# Reading a nanobody interface, one change at a time

A phenylalanine stands out from a helix of the target, an ACB domain-containing protein from Flavobacteriaceae, and the starting nanobody rests its CDR2 against that ring. Nearby helical residues and a neighboring loop complete the site. All structures and binding changes here are computed, and none is measured.

Target: MTDLDKRFNKAFEIASAMTDVLPPDIMLRFYAFYTIGKSETNIHIPSGESPVRNGFKLNALFQYNHLSTDEAKEKYIEIVEKYTNQKID

Starting nanobody: QVQLVESGGGLVQAGGSLRLSCTASGYDISGSILAWYRQAPGKERELVAAINSGRSTLYADSVKGRFTISRDNTKNTVSLQMDSLKPEDTAVYYCNANDTTFRYGYYEEFWGQGTQVTVSS

Computed backbone of the complex, before any changes:
Amino acid sequence: MTDLDKRFNKAFEIASAMTDVLPPDIMLRFYAFYTIGKSETNIHIPSGESPVRNGFKLNALFQYNHLSTDEAKEKYIEIVEKYTNQKID
Amino acid sequence: QVQLVESGGGLVQAGGSLRLSCTASGYDISGSILAWYRQAPGKERELVAAINSGRSTLYADSVKGRFTISRDNTKNTVSLQMDSLKPEDTAVYYCNANDTTFRYGYYEEFWGQGTQVTVSS
Repeated sequence: MTDLDKRFNKAFEIASAMTDVLPPDIMLRFYAFYTIGKSETNIHIPSGESPVRNGFKLNALFQYNHLSTDEAKEKYIEIVEKYTNQKID
Repeated sequence: QVQLVESGGGLVQAGGSLRLSCTASGYDISGSILAWYRQAPGKERELVAAINSGRSTLYADSVKGRFTISRDNTKNTVSLQMDSLKPEDTAVYYCNANDTTFRYGYYEEFWGQGTQVTVSS
């Protein structure tokens, strides 16, 4: 497991504990960066019961589809650091 | 009034091919994000492929290189060409349309009733 992967996983733990309400466009960036960064595997979108509708999620993925997996991991770490005021080493 | 109707499912041998088709009525798909999802027994429904109005595509890793999504706006149809089928592809396949007019403050989502695909060993 690379240092990038360890930082990415820690970022996910921190983000999962967040209780802050963020604007929808920011939440969609969290979603897209995590999904692309995690996704050396299948994109998995459960249907029908998400608080964020499928169309918004799909559009966000199309918006960031040009990112490599590693680029998405870096961006995910950065956005988690920004909105939690934490540094992830 | 709005209906998405899937067709083309069935039983096929492993290594075979099927082409799924989904035709919309009462709704113009031209501006929509179109997708195919699948659900195997005991599993959550998962995205298989999606195509936006500009024809950019997304695929689940498990189907990349084997499946091809396409759209024909003049026939109001989205299709899924499924090649090199595996038993793991056995599922009910659902057509999905998302109205991208949310850039105009409007959003709708539509689902088909599903078509069974069974891949035998």

Numbering runs sequentially along each chain, without an antibody scheme. Every change is made in the binder and compared with the best design so far.

## Round 1: Asn98Gln

Does Asn98Gln weaken or strengthen the predicted association? It weakens it. The binder's Asn98, in CDR3, touches target Gly55 and hydrogen-bonds to its backbone. Glutamine's extra carbon may misplace the amide, but the variant has no reliable pose to confirm this.

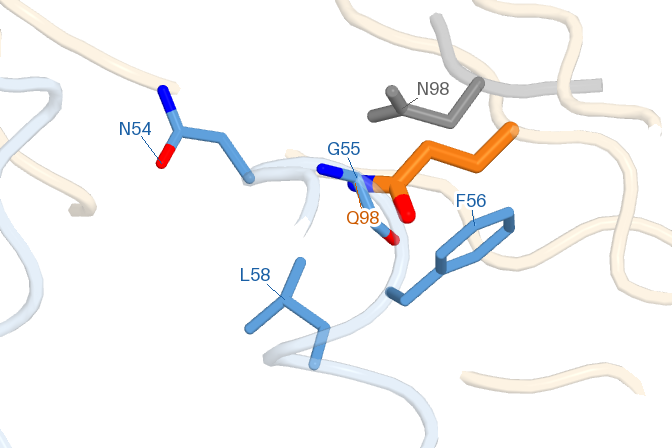
Asn98Gln near target Asn54, Gly55 and Phe56, with the old side chain gray, the new one orange and target residues blue. The close-ups each come from a single predicted structure, whose polar contacts are dashed; the text goes by what most predictions agree on, which may be fewer bonds.

## Round 2: Asn98Lys

Should you expect Asn98Lys to boost binding? No, expect a decline. A long, charged side chain replaces the small amide beside target Gly55. Burying a charge there could be costly, though the model cannot place this variant with confidence.

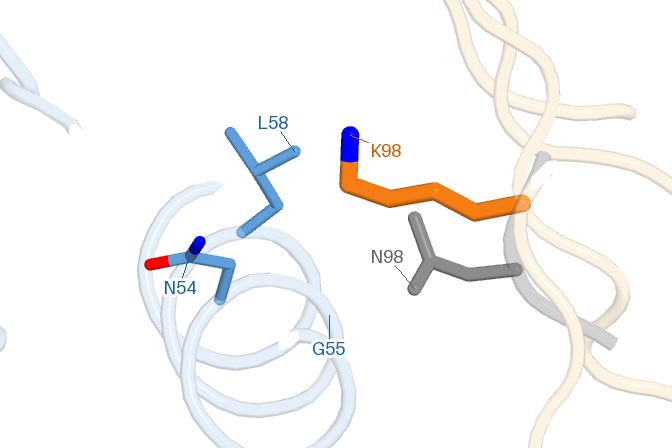
Asn98Lys near target Asn54, Gly55 and Leu58.

## Round 3: Asn52Tyr

How would you summarize the consequence of Asn52Tyr? Greatly reduced predicted binding. The binder's Asn52, in CDR2, lies against target Phe62. A bulky ring may not fit there, but with the pose uncertain, that remains an inference.

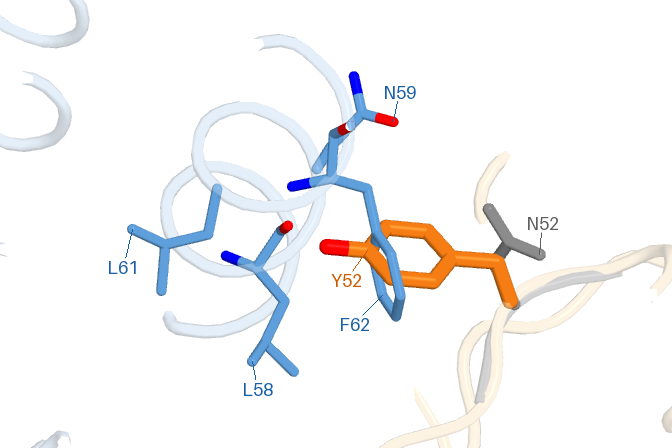
Asn52Tyr, laid onto the earlier design's pose, near target Leu58, Asn59, Leu61 and Phe62.

## Round 4: Asn98Met

Is Asn98Met affinity-enhancing, affinity-reducing or neutral? Affinity-reducing, by prediction. Methionine replaces the amide that bonds to target Gly55 with a flexible, nonpolar chain. No dependable pose emerges, and hydrophobicity alone seems insufficient here.

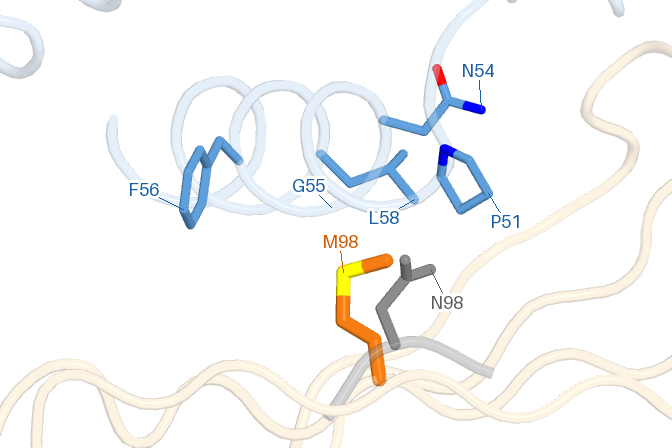
Asn98Met near target Pro51, Gly55 and Phe56.

## Round 5: Asn98Phe

Before Asn98Phe goes on the order sheet, does it hurt binding? No, it is predicted to help greatly, and it is carried forward. The hydrogen bond disappears, but the ring lies against target Val52, Gly55 and Phe56. Glycine has no side chain, so it plausibly leaves a shallow floor that suits a flat ring better than a flexible chain.

The pose also shifts. Binder Tyr107 leaves target Arg53 and Gly55, binder Leu47 reaches target Ile45, and binder Glu44 comes near the like-charged target Glu49.

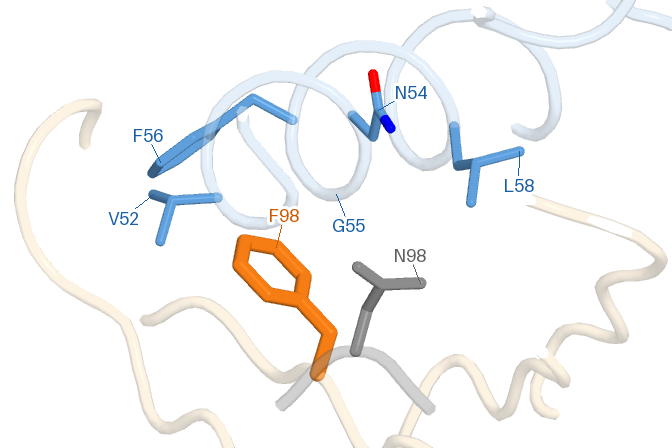
Asn98Phe near target Val52, Gly55 and Phe56.

## Round 6: Phe98Ile

Does Phe98Ile weaken or strengthen the modeled association? It weakens it sharply. Isoleucine still touches target Gly55 but misses Val52 and Phe56. The pose moves, and new framework contacts with the target's loop do not compensate. The ring's breadth appears to matter.

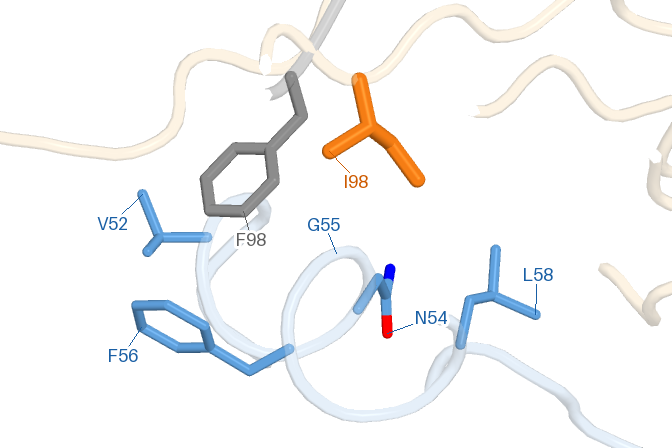
Phe98Ile near target Val52, Gly55 and Phe56.

## Round 7: Asn52Leu

Should you expect Asn52Leu to boost binding? No, expect a steep decline. Leucine touches target Phe62 just as asparagine does, but the pose shifts and binder Leu47 loses target Ile45. With tyrosine also faring badly, this position may need a small, polar residue.

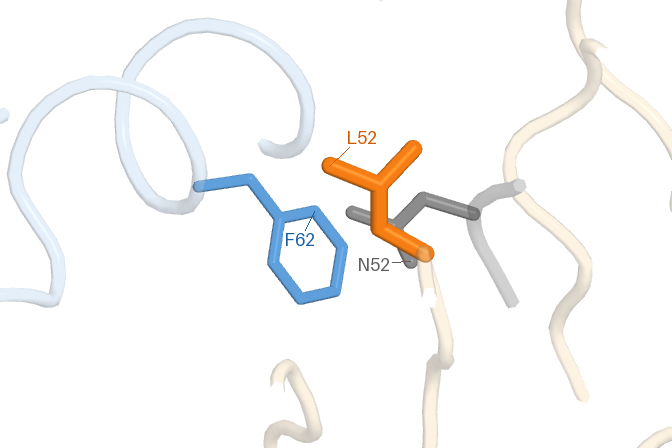
Asn52Leu beside target Phe62.

## Round 8: Ile33Leu

What is the consequence of Ile33Leu, in brief? Enhanced predicted binding, and the change joins Phe98 in the best design so far. This CDR1 position keeps target Leu58 and Phe62 while trading Asn59 for Gly55. Elsewhere, binder Tyr37 gains a hydrogen bond to target Asn54, and binder Leu58 loses target Ile45. Moving the branch one carbon outward probably fits the helix better.

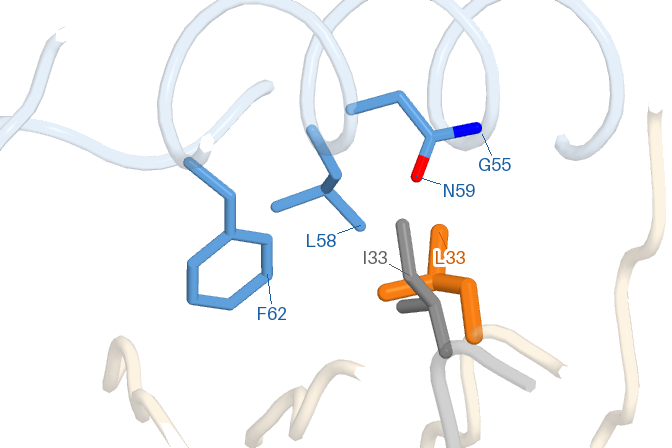
Ile33Leu near target Gly55, Leu58, Asn59 and Phe62.

## Round 9: Phe102Ile

Would you class Phe102Ile as affinity-enhancing, affinity-reducing or neutral? About neutral in the prediction, so Phe102 stays. This CDR3 residue touches target Phe56 in the starting design, but in the current pose neither it nor isoleucine holds a lasting contact, which probably explains the indifference.

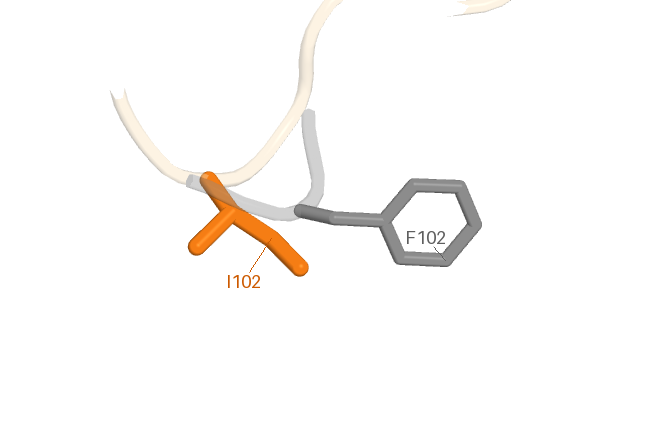
Phe102Ile, with no target residue close enough to draw.

## Round 10: Leu58Arg

Before you order Leu58Arg, does it hurt binding? Yes, predicted binding suffers badly. The binder's Leu58, in CDR2, nestles against target Ile43, Leu61 and Phe62. Arginine keeps the latter two and hydrogen-bonds to the backbone of target Glu40, but loses Ile43. Binder Tyr37 also loses its bond to target Asn54. The new polar contact seems a poor trade for leucine's fit in a nonpolar patch.

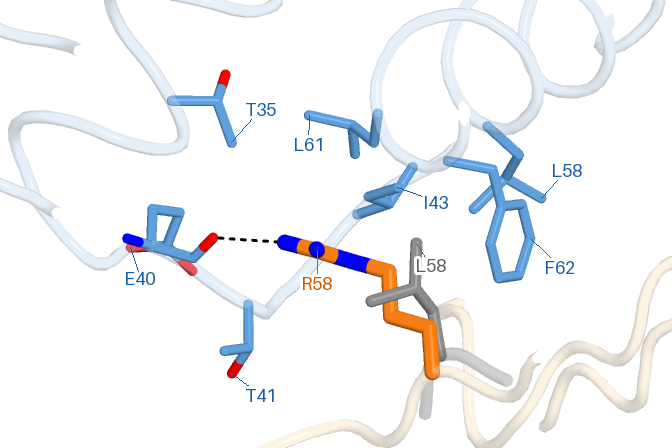
Leu58Arg near target Glu40, Ile43, Leu61 and Phe62.

## Round 11: Ser56Asn

Does Ser56Asn weaken or strengthen the computed association? It weakens it greatly. Both side chains at this CDR2 position touch target Phe62, so the contacts do not explain the drop. Space beside the ring may simply be tight.

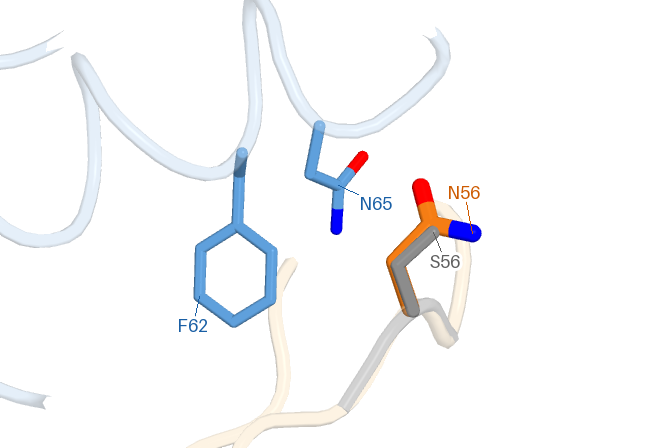
Ser56Asn near target Phe62 and Asn65.

## Round 12: Tyr107Arg

Should you expect Tyr107Arg to boost binding? No, a large decline is likely. The binder's Tyr107, in CDR3, covers target Val52 and Phe56, whereas arginine finds no stable partner. Framework contacts with target Pro51, Glu49 and Ile45 also vanish. This nonpolar surface seems to suit a ring better than a charge.

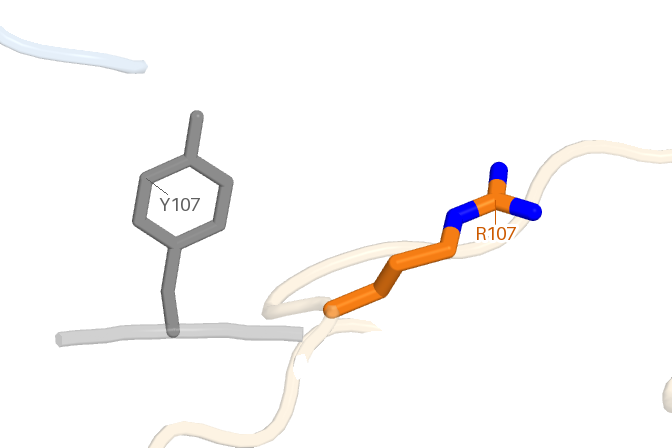
Tyr107Arg, with the old binder laid onto the new pose and no target residue close enough to draw.

## Round 13: Ala50Val

How would you sum up Ala50Val? Much reduced predicted binding. Alanine and valine at this CDR2 position both meet target Leu58 and Phe62, but with valine, binder Leu58 loses target Ile43 and binder Ala60 loses target Ile45. The added bulk may wedge the surfaces apart.

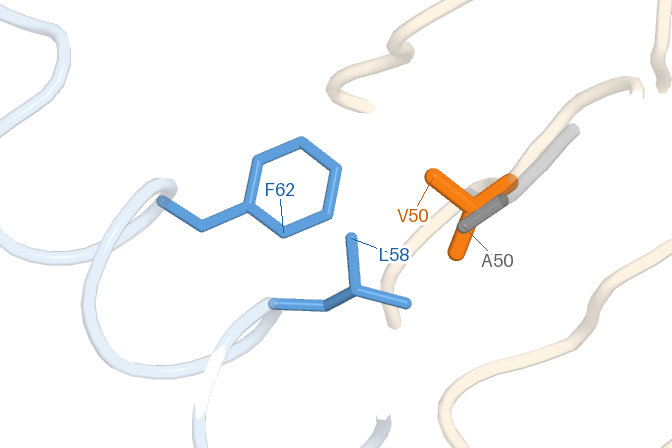
Ala50Val near target Leu58 and Phe62.

## Round 14: Phe98Ile

With Leu33 now in the binder, is Phe98Ile affinity-enhancing, affinity-reducing or neutral? Strongly affinity-reducing, the prediction says again. The ring spanning target Val52, Gly55 and Phe56 is gone, and this time the variant settles into no trustworthy pose. Leu33 does not appear to make the ring dispensable.

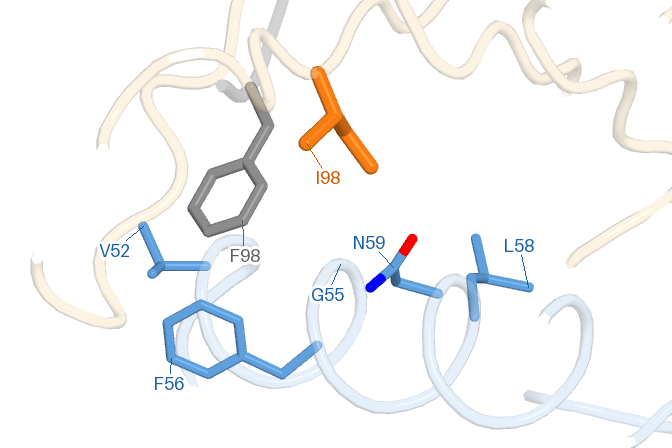
Phe98Ile near target Val52, Gly55, Phe56 and Leu58.

## Round 15: Glu109Ile

Before Glu109Ile is ordered, does it hurt binding? No, it is predicted to help, and it is kept. The binder's Glu109, in CDR3, bonds to target Asn54 in the starting design but now only grazes target Pro51 and Val52. Isoleucine rests against Pro51, while binder Tyr37 gives up that contact. A nonpolar side chain plausibly suits the proline ring better than a carboxylate does.

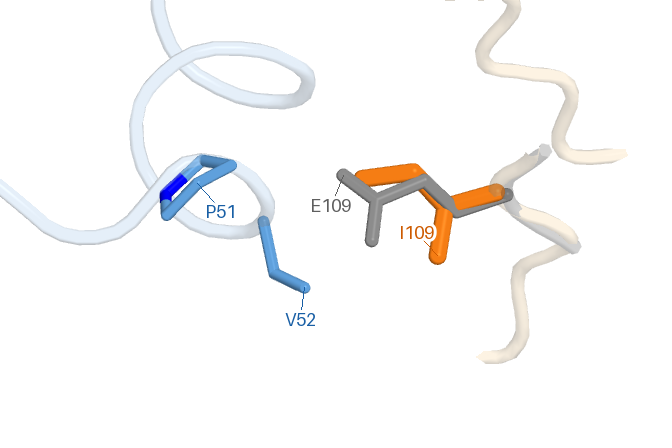
Glu109Ile near target Pro51 and Val52.

## Round 16: Leu58Ile

Does Leu58Ile weaken or strengthen the predicted association? It weakens it greatly. Isoleucine keeps target Leu61 and Phe62 but, like arginine, misses Ile43. Binder Leu33 loses target Gly55, and binder Tyr37 trades its bond to target Asn54 for contact with target Ile45. Leucine's shape seems to matter as well as its hydrophobicity.

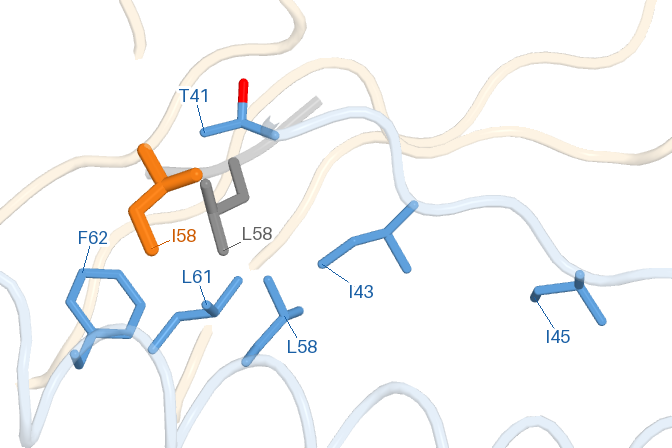
Leu58Ile near target Ile43, Leu61 and Phe62.

## What this target wants from a binder

The best design overall is Ile33Leu/Asn98Phe/Glu109Ile, with a confidently modeled interface and far better predicted binding than the start.

Final nanobody: QVQLVESGGGLVQAGGSLRLSCTASGYDISGSLLAWYRQAPGKERELVAAINSGRSTLYADSVKGRFTISRDNTKNTVSLQMDSLKPEDTAVYYCNAFDTTFRYGYYEIFWGQGTQVTVSS

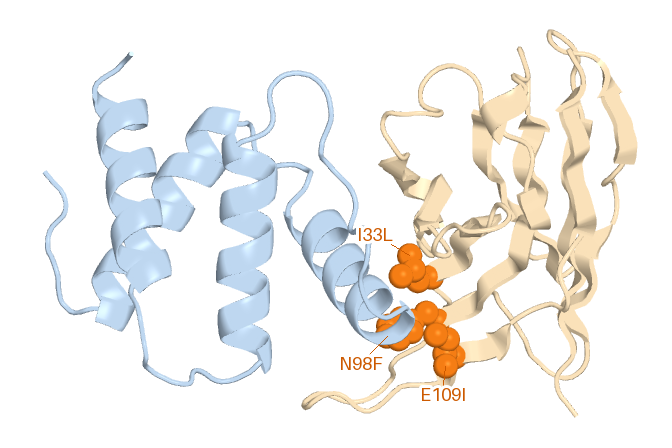
The final complex, with the target pale blue, the binder pale orange and the side chains that differ from the start as orange spheres.

The predictions favor aromatic cover for the target's Val52 and Phe56, supplied by binder Phe98, which also lies over target Gly55, and by binder Tyr107. They favor leucine at binder position 33 against the helix, leucine at 58 bridging target Ile43, Leu61 and Phe62, and nonpolar isoleucine at 109 against target Pro51. Around target Phe62, they prefer the binder's compact Ala50, Asn52 and Ser56.

The binder's framework contributes too, though no round changes it. Leu47 and Ala60 touch target Ile45, and Trp111 touches target Pro51. Tyr37 hydrogen-bonds to target Asn54, Asp61 to target Asn42 and His44, and Lys64 to target Asn42.

The predictions argue against extra bulk at binder positions 50, 52 and 56, positive charge at 58, 98 and 107, and giving up the ring at 98. Even swapping leucine and isoleucine calls for care, because the modeled interface at 33 and 58 appears sensitive to where a side chain branches.